Antibody Fv designs against bacterial flavodoxin

A lysine on a loop of bacterial flavodoxin, a small electron carrier, stands out at this site: it presents a positive charge beside a largely nonpolar surface. The binder is an antibody Fv. All structures and outcomes here are computed predictions, and none has been tested in the laboratory.

Target sequence: MKIAIRYYSKFGHSAQMAQVIGDVMGVKPESIETPLTEEVDILFVGAGLFLGKVNGGIKDFARSLNPQKVKKVVCFGSSAIVNSPVPQLRSIFEDLGFSVATESFSCHGSMGPIYGGHPNADDLQSLREFVSRNYK

Starting Fv: VH: QVQLQQSAAELARPGASVKMSCKASGYTFTSFIIHWIKQRPGQGLEWIGYIDLVDGDKEYNQKFRDKTTLTADKSSSTAYMQLSSLTSEDSAVYYCARLPYEYDYDSYWGQGTLVTVSA VL: QAVVTQESALTTSPGETVTLTCRSSTGAVTAGNYANWVQEKPDHLFTGLIGGTFIRIPGVPARFSGSLIGDKAALTITGAQTEDEAIYFCALVYDGELVFGGGTKLTVL

A model of the two together, with the target as the first chain:
């Protein structure tokens, strides 16, 4: 099984989550600036929100891929007190013809005193369990 | 102490361009996002866009996309905004600011740069 | 296209509780609109008060709070003080862009 992990992370939250996925799956996570040219069975893609929106770089990354070379996309991400980034991530990849898994993971990330320290150890453990349950 | 120091007032003719600056101090310039805001008398505030110094990302209000260019010089901790094809509608005070959205819990505003467009 | 509407002016007295509102032309304001409140005092002095609808910015007095009330975002000043006389702007996020309201002039007599 070939696995890739790609993320966009302004302040480290999605990178932190990507590292947990990488630890479970035995794969090095990379930012979306690292090209993906090989065929993969699973692509984990992650981002957070800024001004309520997933960064446009995710769409550019998705456009650089061949949907025929990615069997399944699994979305993950963090958001502060509102809305998961997952629906936007899903829409971006589905609109480009990718097969997107129904299972996904999201949790809160910190915004000042709100969810300070998040993703925390419990959030990351929940992410670890999600990945292990579905893909190990 | 965080400070955003903006450049001096500009007097320009219609059709010209102006470029104003916003020099940051008291924090790590490349770790944050700078927003730009326009204030016309009696018109309130308009958001122009932002430049993200972390990754170079930029976004513009659609109204200003063809009017404005946002840039930065990381070595001098300075953000810039250029206005092109000036008209009287561009006469305003322009602010640079850090705003409290995802990943930034503080708010800091520059003192503003007055632009006056006069024939 | 979205229009953000605020009261043009409000008057209160020292010690009173006053609430300023921020209405969206597109429907009910939600937490996903990330309401932001800013105070403007003379000589273009801007001070951020509230971000993310609810979050008081560090150093802002505890009398300022942000909330959702009905279909609107709200800024409440509990026990107004004479130095709170200012213009208050809200901004709402729509699809990655900010839209400011017209501002509320608060008078404290």
């Amino acid at each position: 099984m070939k696995i890739a992990i790609r993320y966009y992370s302004k302040f480290g939250h999605s990178a932190q989550m990507a590292q947990v996925i990488g630890d479970v799956m035995g794969v090095k996570p990379e930012s979306i600036e690292t090209p993906l040219t090989e065929e993969v069975d699973i692509l984990f893609v992650g981002a957070g929100l800024f001004l309520g929106k997933v960064n446009g770089g995710i769409k550019d990354f998705a456009r650089s891929l061949n949907p025929q070379k990615v069997k399944k996309v699994v979305c993950f991400g963090s958001s502060a007190i509102v809305n998961s980034p997952v629906p936007q991530l899903r829409s971006i990849f589905e609109d480009l013809g990718f097969s997107v898994a129904t299972e996904s993971f999201s949790c809160h990330g910190s915004m000042g005193p709100i969810y300070g320290g998040h993703p925390n150890a419990d959030d990351l453990q929940s992410l670890r369990e999600f990945v292990s349950r579905n893909y190990k | 102490q965080v400070q955003l120091q903006q450049s001096a007032a500009e007097l320009a003719r219609p059709g010209a361009s102006v470029k104003m600056s916003c020099k940051a101090s008291g924090y790590t310039f490349t770790s944050f996002i700078i927003h730009w805001i326009k204030q016309r008398p009696g018109q309130g505030l308009e958001w122009i866009g932002y430049i993200d110094l972390v990754d170079g990302d930029k976004e513009y209000n659609q109204k200003f996309r063809d009017k404005t260019t946002l840039t930065a010089d990381k070595s001098s901790s300075t953000a810039y905004m250029q206005l092109s094809s000036l008209t009287s509608e561009d006469s305003a005070v322009y602010y640079c600011a850090r705003l409290p959205y995802e990943y930034d819990y503080d708010s800091y505003w520059g003192q503003g740069t007055l632009v006056t467009v006069s024939a | 296209q979205a229009v953000v509407t605020q009261e043009s002016a409000l008057t209160t007295s020292p010690g009173e509780t006053v609430t300023l509102t921020c209405r969206s032309s597109t429907g009910a304001v939600t937490a996903g609109n990330y309401a932001n409140w800013v105070q403007e005092k003379p000589d273009h002095l801007f001070t951020g008060l509230i971000g993310g609808t609810f979050i008081r910015i560090p150093g802002v007095p505890a009398r300022f709070s942000g909330s959702l009330i009905g279909d609107k975002a709200a800024l409440t000043i509990t026990g107004a003080q004479t130095e709170d006389e200012a213009i208050y702007f809200c901004a709402l996020v729509y699809d990655g862009e900010l839209v400011f309201g017209g501002g509320t002039k608060l008078t404290v007599l």

Numbering runs sequentially along each chain and follows no antibody scheme. Binder residues are marked heavy or light, and all others belong to the target. At the start, heavy Asp52, Asp55 and Asp57 gather around that lysine, target Lys10. Heavy CDR3 reaches target Phe11 and Phe50, and both chains meet target Leu51 and the loop from Met111 to Ile114. Each design is made from the running best, initially the starting Fv, and compared with it. Only replacements from favorable designs are carried forward.

Light D95N + L98Y is computed to be unfavorable. Light residue 95 still only grazes target Lys53, and the tyrosine rests against target Leu51 as the leucine did. Elsewhere, heavy Glu59 gains a salt bridge to Lys53, but heavy Asp57 loses its bonds to Lys10 and Asn55. The larger ring may disturb the fit nearby.

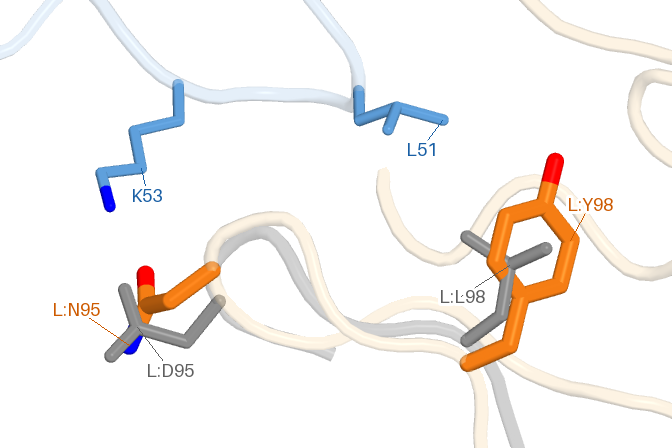
Light D95N + L98Y beside target Leu51 and Lys53, with old side chains in gray, new ones in orange and target residues in blue. The close-ups each come from a single predicted structure, whose polar contacts are dashed; some don't hold up in repeat predictions, and the text doesn't count them.

Heavy D55Y + light I55L comes out neutral. The tyrosine lies against target Lys10, giving up the aspartate's salt bridge there and its hydrogen bond to Tyr8. Light Leu55 keeps contact with target Ile114 but not Met111 or Pro113. New packing of heavy Ser31 against Lys10 and Phe11 may offset these losses.

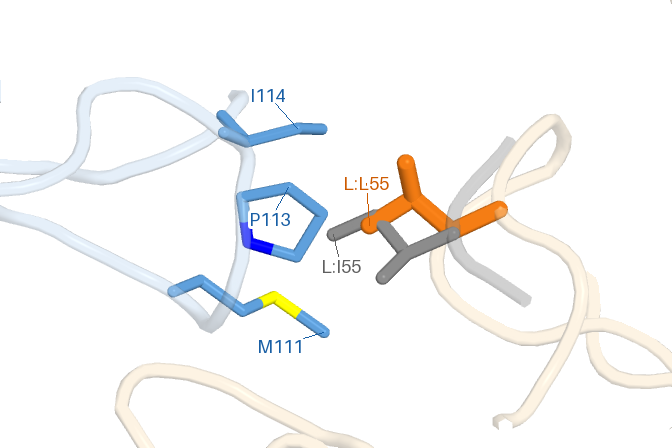
Light I55L with target Met111, Pro113 and Ile114.

For heavy D57Q + Y103V, the computed result is unfavorable. Glutamine preserves the hydrogen bond to target Asn55 but has no charge to pair with Lys10. Valine still touches target Phe11 but no longer reaches His13, and heavy Glu102 loses a hydrogen bond to the Leu51 backbone. Either the lost charge or the lost ring could be responsible.

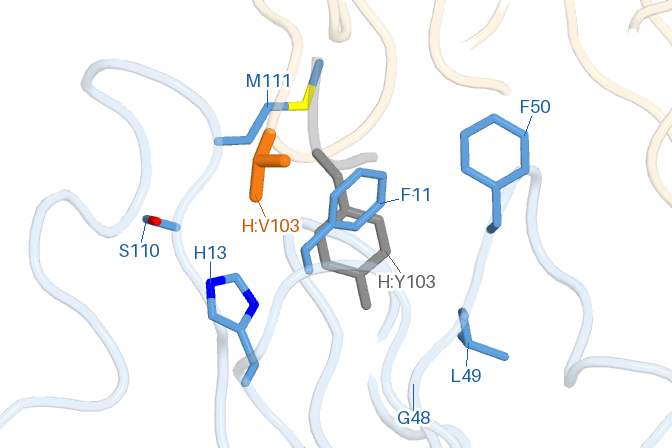
Heavy Y103V among target residues including Phe11, His13 and Phe50.

Heavy S31P + light D95N is computed to be favorable and becomes the running best. In heavy CDR1, serine only brushed target Phe11, whereas the proline ring sits against both Lys10 and Phe11. Heavy Tyr103 also gains hydrogen bonds to the backbone of target Ser78 and Ser79, although heavy Asp55 and Glu102 lose theirs to Tyr8 and Leu51. Light Asn95 remains marginal, so proline seems the likelier contributor, but it is not tested alone.

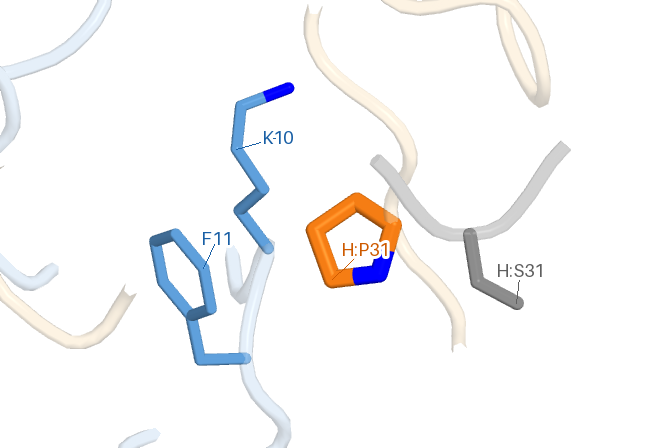
Heavy S31P with target Lys10 and Phe11.

Heavy P31V + Y103H leaves the prediction about level. Valine retains target Phe11 and lets go of Lys10. Histidine covers much the same surface as tyrosine, exchanging hydrogen bonds with target Ser78 and Ser79 for ones with His13 and the Ser110 backbone. A different polar ring therefore appears tolerable here.

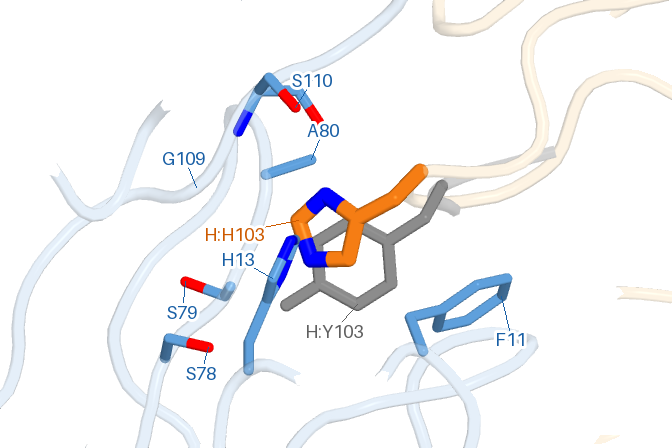
Heavy Y103H with target Phe11, His13, Ser78 to Ala80, Gly109 and Ser110.

Light Y34W + I55W is also computed to be neutral. Light residue 34 moves from target Gly52 and Val82 to Ala80 and Ile81, while light Trp55 keeps only Pro113 of the isoleucine's partners. The bigger rings seem to relocate the packing without improving it.

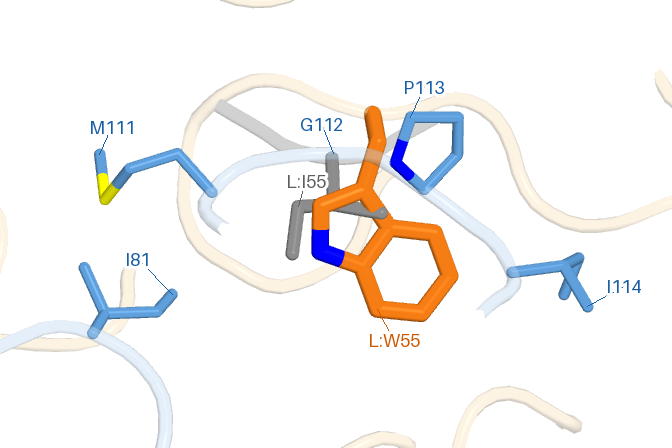
Light I55W with target Ile81 and Met111 to Ile114.

With heavy P31L + light Y34L, the computed outcome is unfavorable. Heavy Leu31 makes no lasting contact where proline met target Lys10 and Phe11, and heavy Tyr103 loses its hydrogen bonds to Ser78. Light Leu34 does find nonpolar partners in target Leu51, Ile81 and Val82, which suggests that the cost lies mainly in removing the proline.

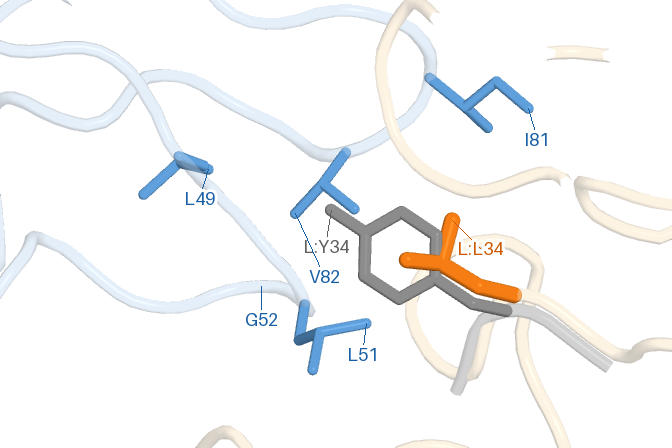
Light Y34L with target Leu49, Leu51, Gly52, Ile81 and Val82.

Light Y34L + L98M makes little computed difference. Light Leu34 leaves the tyrosine's partners for target Leu51, while the flexible methionine in light CDR3 loses steady contact with that same residue. One contact may be standing in for the other.

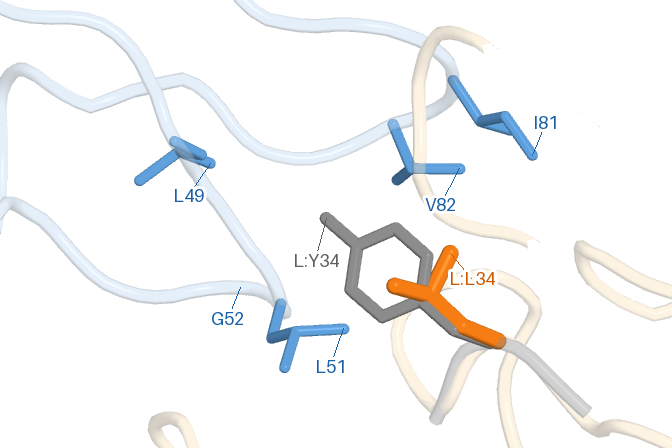
Light Y34L near target Leu51, Gly52, Ile81 and Val82.

Heavy Y105F + light Y34L is computed to be favorable, and both replacements join the running best. Phenylalanine covers target Met111, Gly112 and Pro113 just as tyrosine did, and light Leu34 now meets Ile81 in place of Gly52 and Val82. Each replacement removes a hydroxyl beside nonpolar surface, which may make burial cheaper. Neither can take sole credit, since light Y34L has fared differently with each partner.

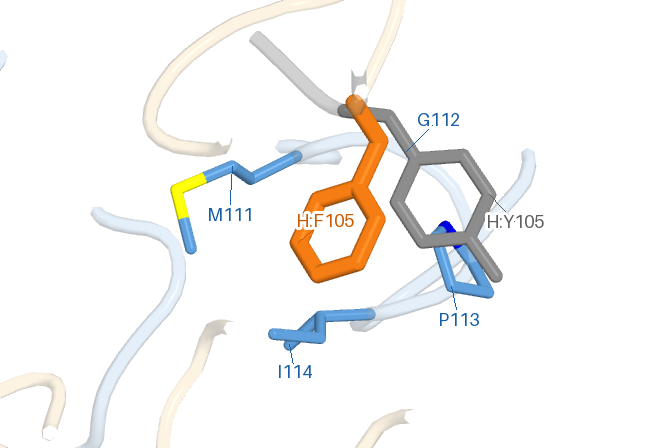
Heavy Y105F with target Met111, Gly112, Pro113 and Ile114.

Heavy D52K + D57S is computed to be strongly unfavorable. Both aspartates formed salt bridges with target Lys10, and heavy Asp57 also hydrogen bonded to Asn55. The variant cannot be placed reliably on the target, so its contacts are unknown. Removing these negative charges and adding a positive one probably spoils the acidic pocket that receives the lysine.

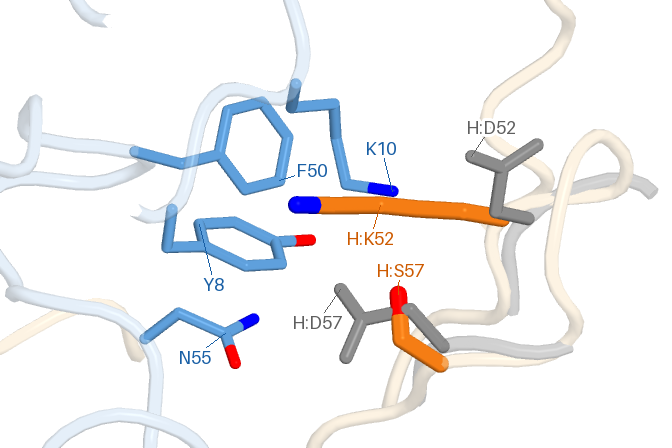
Heavy D52K + D57S laid onto the earlier design's pose, with target Tyr8, Lys10, Phe50 and Asn55.

The prediction for heavy P100V + light G52L is unfavorable. Valine loses the proline's faint touch on target Met111, while leucine adds packing against Ile81 and Met111 where glycine offered almost none. The contacts do not explain the result. Proline and glycine both have unusual backbone preferences, so loop shape may be involved.

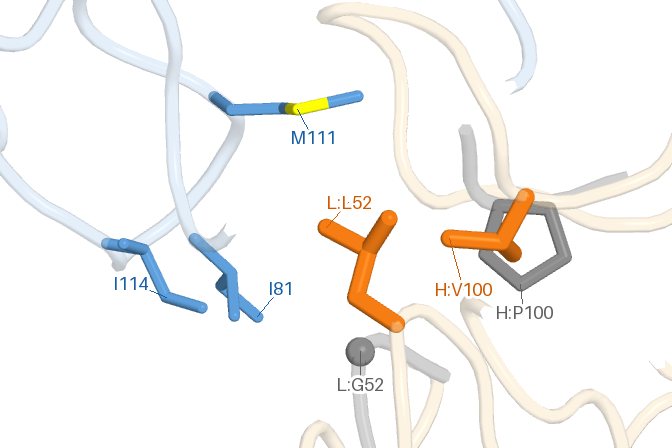
Light G52L and heavy P100V with target Ile81, Met111 and Ile114.

Light G52R + G96D is likewise computed to be unfavorable. The arginine hardly reaches target Met111. The aspartate keeps the glycine's backbone hydrogen bond with target Leu51 and adds a salt bridge to Lys53. However, the Fv shifts, costing heavy Asp55 its salt bridge to Lys10 and parting heavy Phe105 from Met111 and light Ile55 from Ile114. Those losses may outweigh the new charge pair.

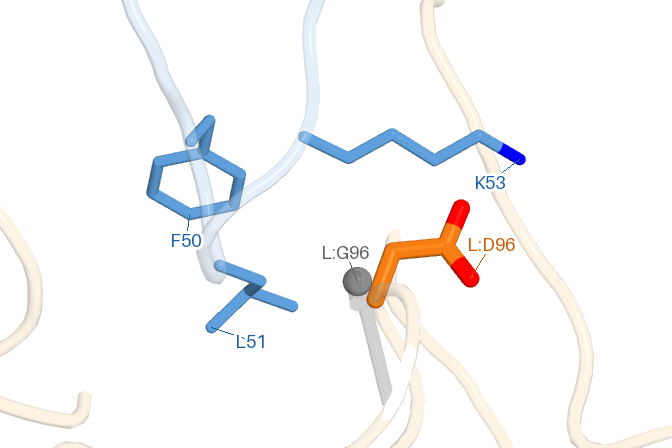
Light G96D with target Phe50, Leu51 and Lys53.

Heavy Y101H + F105Y is computed to be roughly even with the running best. Histidine keeps target Phe50 and trades Leu51 for Phe11, and the restored tyrosine only skims Met111 and Gly112. Heavy Glu102 gains hydrogen bonds to the backbone of target Leu51 and Gly52, possibly compensating for the looser packing.

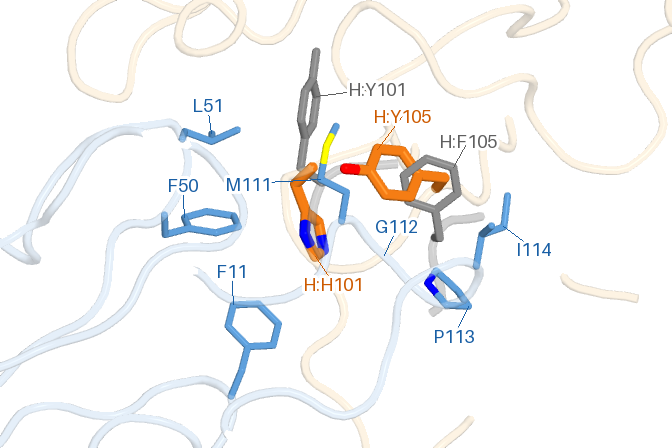
Heavy Y101H + F105Y with target Phe11, Phe50, Leu51 and Met111 to Ile114.

Heavy P31E + Y103T gives a strongly unfavorable computed result. Glutamate loses the proline's hold on target Lys10 and Phe11 and forms no steady contact, despite the nearby positive charge. Threonine still touches Phe11, though with a much smaller side chain than tyrosine. Removing both rings from around Phe11 may account for the size of the drop.

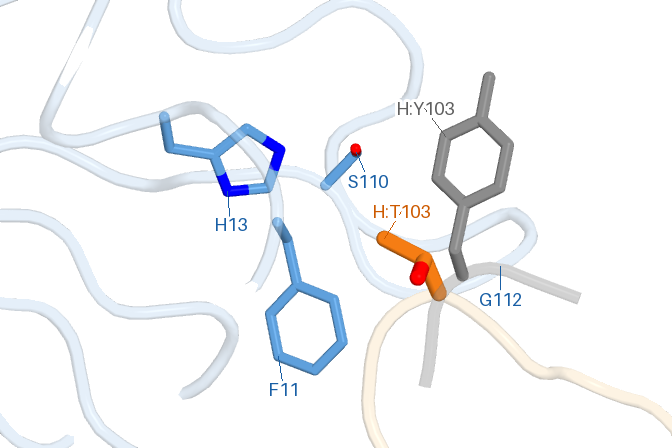
Heavy Y103T with target Phe11, His13, Ser110 and Gly112.

Heavy F105W + light G96D is computed to be unfavorable. Tryptophan reaches the same target residues as phenylalanine, Met111 to Pro113. Light Asp96 again pairs with target Lys53, but this time the backbone hydrogen bond with Leu51 is lost. Both designs containing this aspartate fall behind, hinting that glycine suits the position better, although neither isolates it.

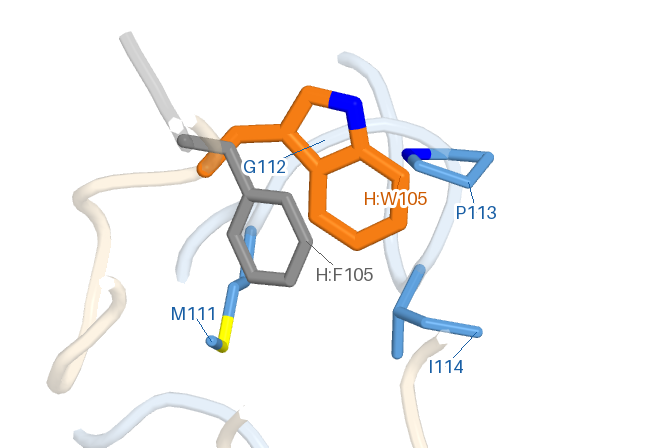
Heavy F105W with target Met111, Gly112, Pro113 and Ile114.

The best design overall carries heavy S31P + Y105F and light Y34L + D95N. It is computed to be far more favorable than the start, and its interface is predicted with confidence.

Final Fv: VH: QVQLQQSAAELARPGASVKMSCKASGYTFTPFIIHWIKQRPGQGLEWIGYIDLVDGDKEYNQKFRDKTTLTADKSSSTAYMQLSSLTSEDSAVYYCARLPYEYDFDSYWGQGTLVTVSA VL: QAVVTQESALTTSPGETVTLTCRSSTGAVTAGNLANWVQEKPDHLFTGLIGGTFIRIPGVPARFSGSLIGDKAALTITGAQTEDEAIYFCALVYNGELVFGGGTKLTVL

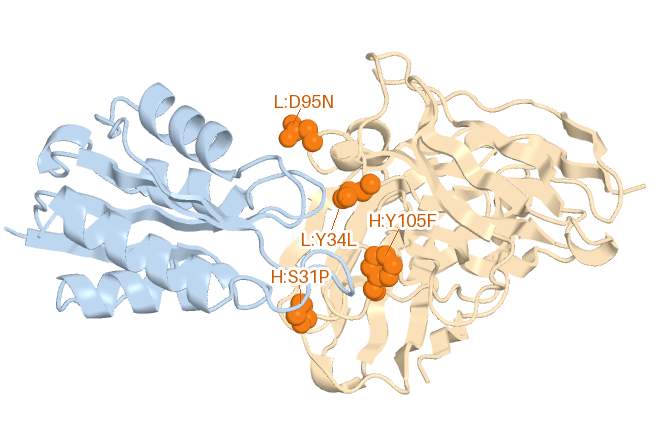
The whole final complex, with the target in pale blue, the binder in pale orange and side chains that differ from the start as orange spheres.

The predictions favor a binder that surrounds target Lys10 with negative charge and covers the neighboring loops with closely fitting, mostly nonpolar side chains. Heavy Asp52, Asp55 and Asp57 supply the charge, and heavy Glu59 pairs with target Lys53. Around target Phe11, the preference is for a compact nonpolar residue at heavy 31, such as proline, and a ring at heavy 103, either tyrosine or apparently histidine. Heavy Ile33, Tyr50 and Tyr101 and light Val93 and Leu98 cover target Phe50 and Leu51, with light Gly96 providing a backbone hydrogen bond. Heavy Phe105 and light Ile55 suit the target's Met111 to Ile114 loop, and light Leu34 suits Ile81.

Because the replacements come in pairs, the cautions are inferences. The predictions disfavor putting positive charge in the acidic pocket, leucine or glutamate at heavy 31, small branched residues at heavy 103, and replacing heavy Pro100 or light Gly52 and Gly96. Designs with larger rings or an added salt bridge from light 96 bring no predicted gain in binding.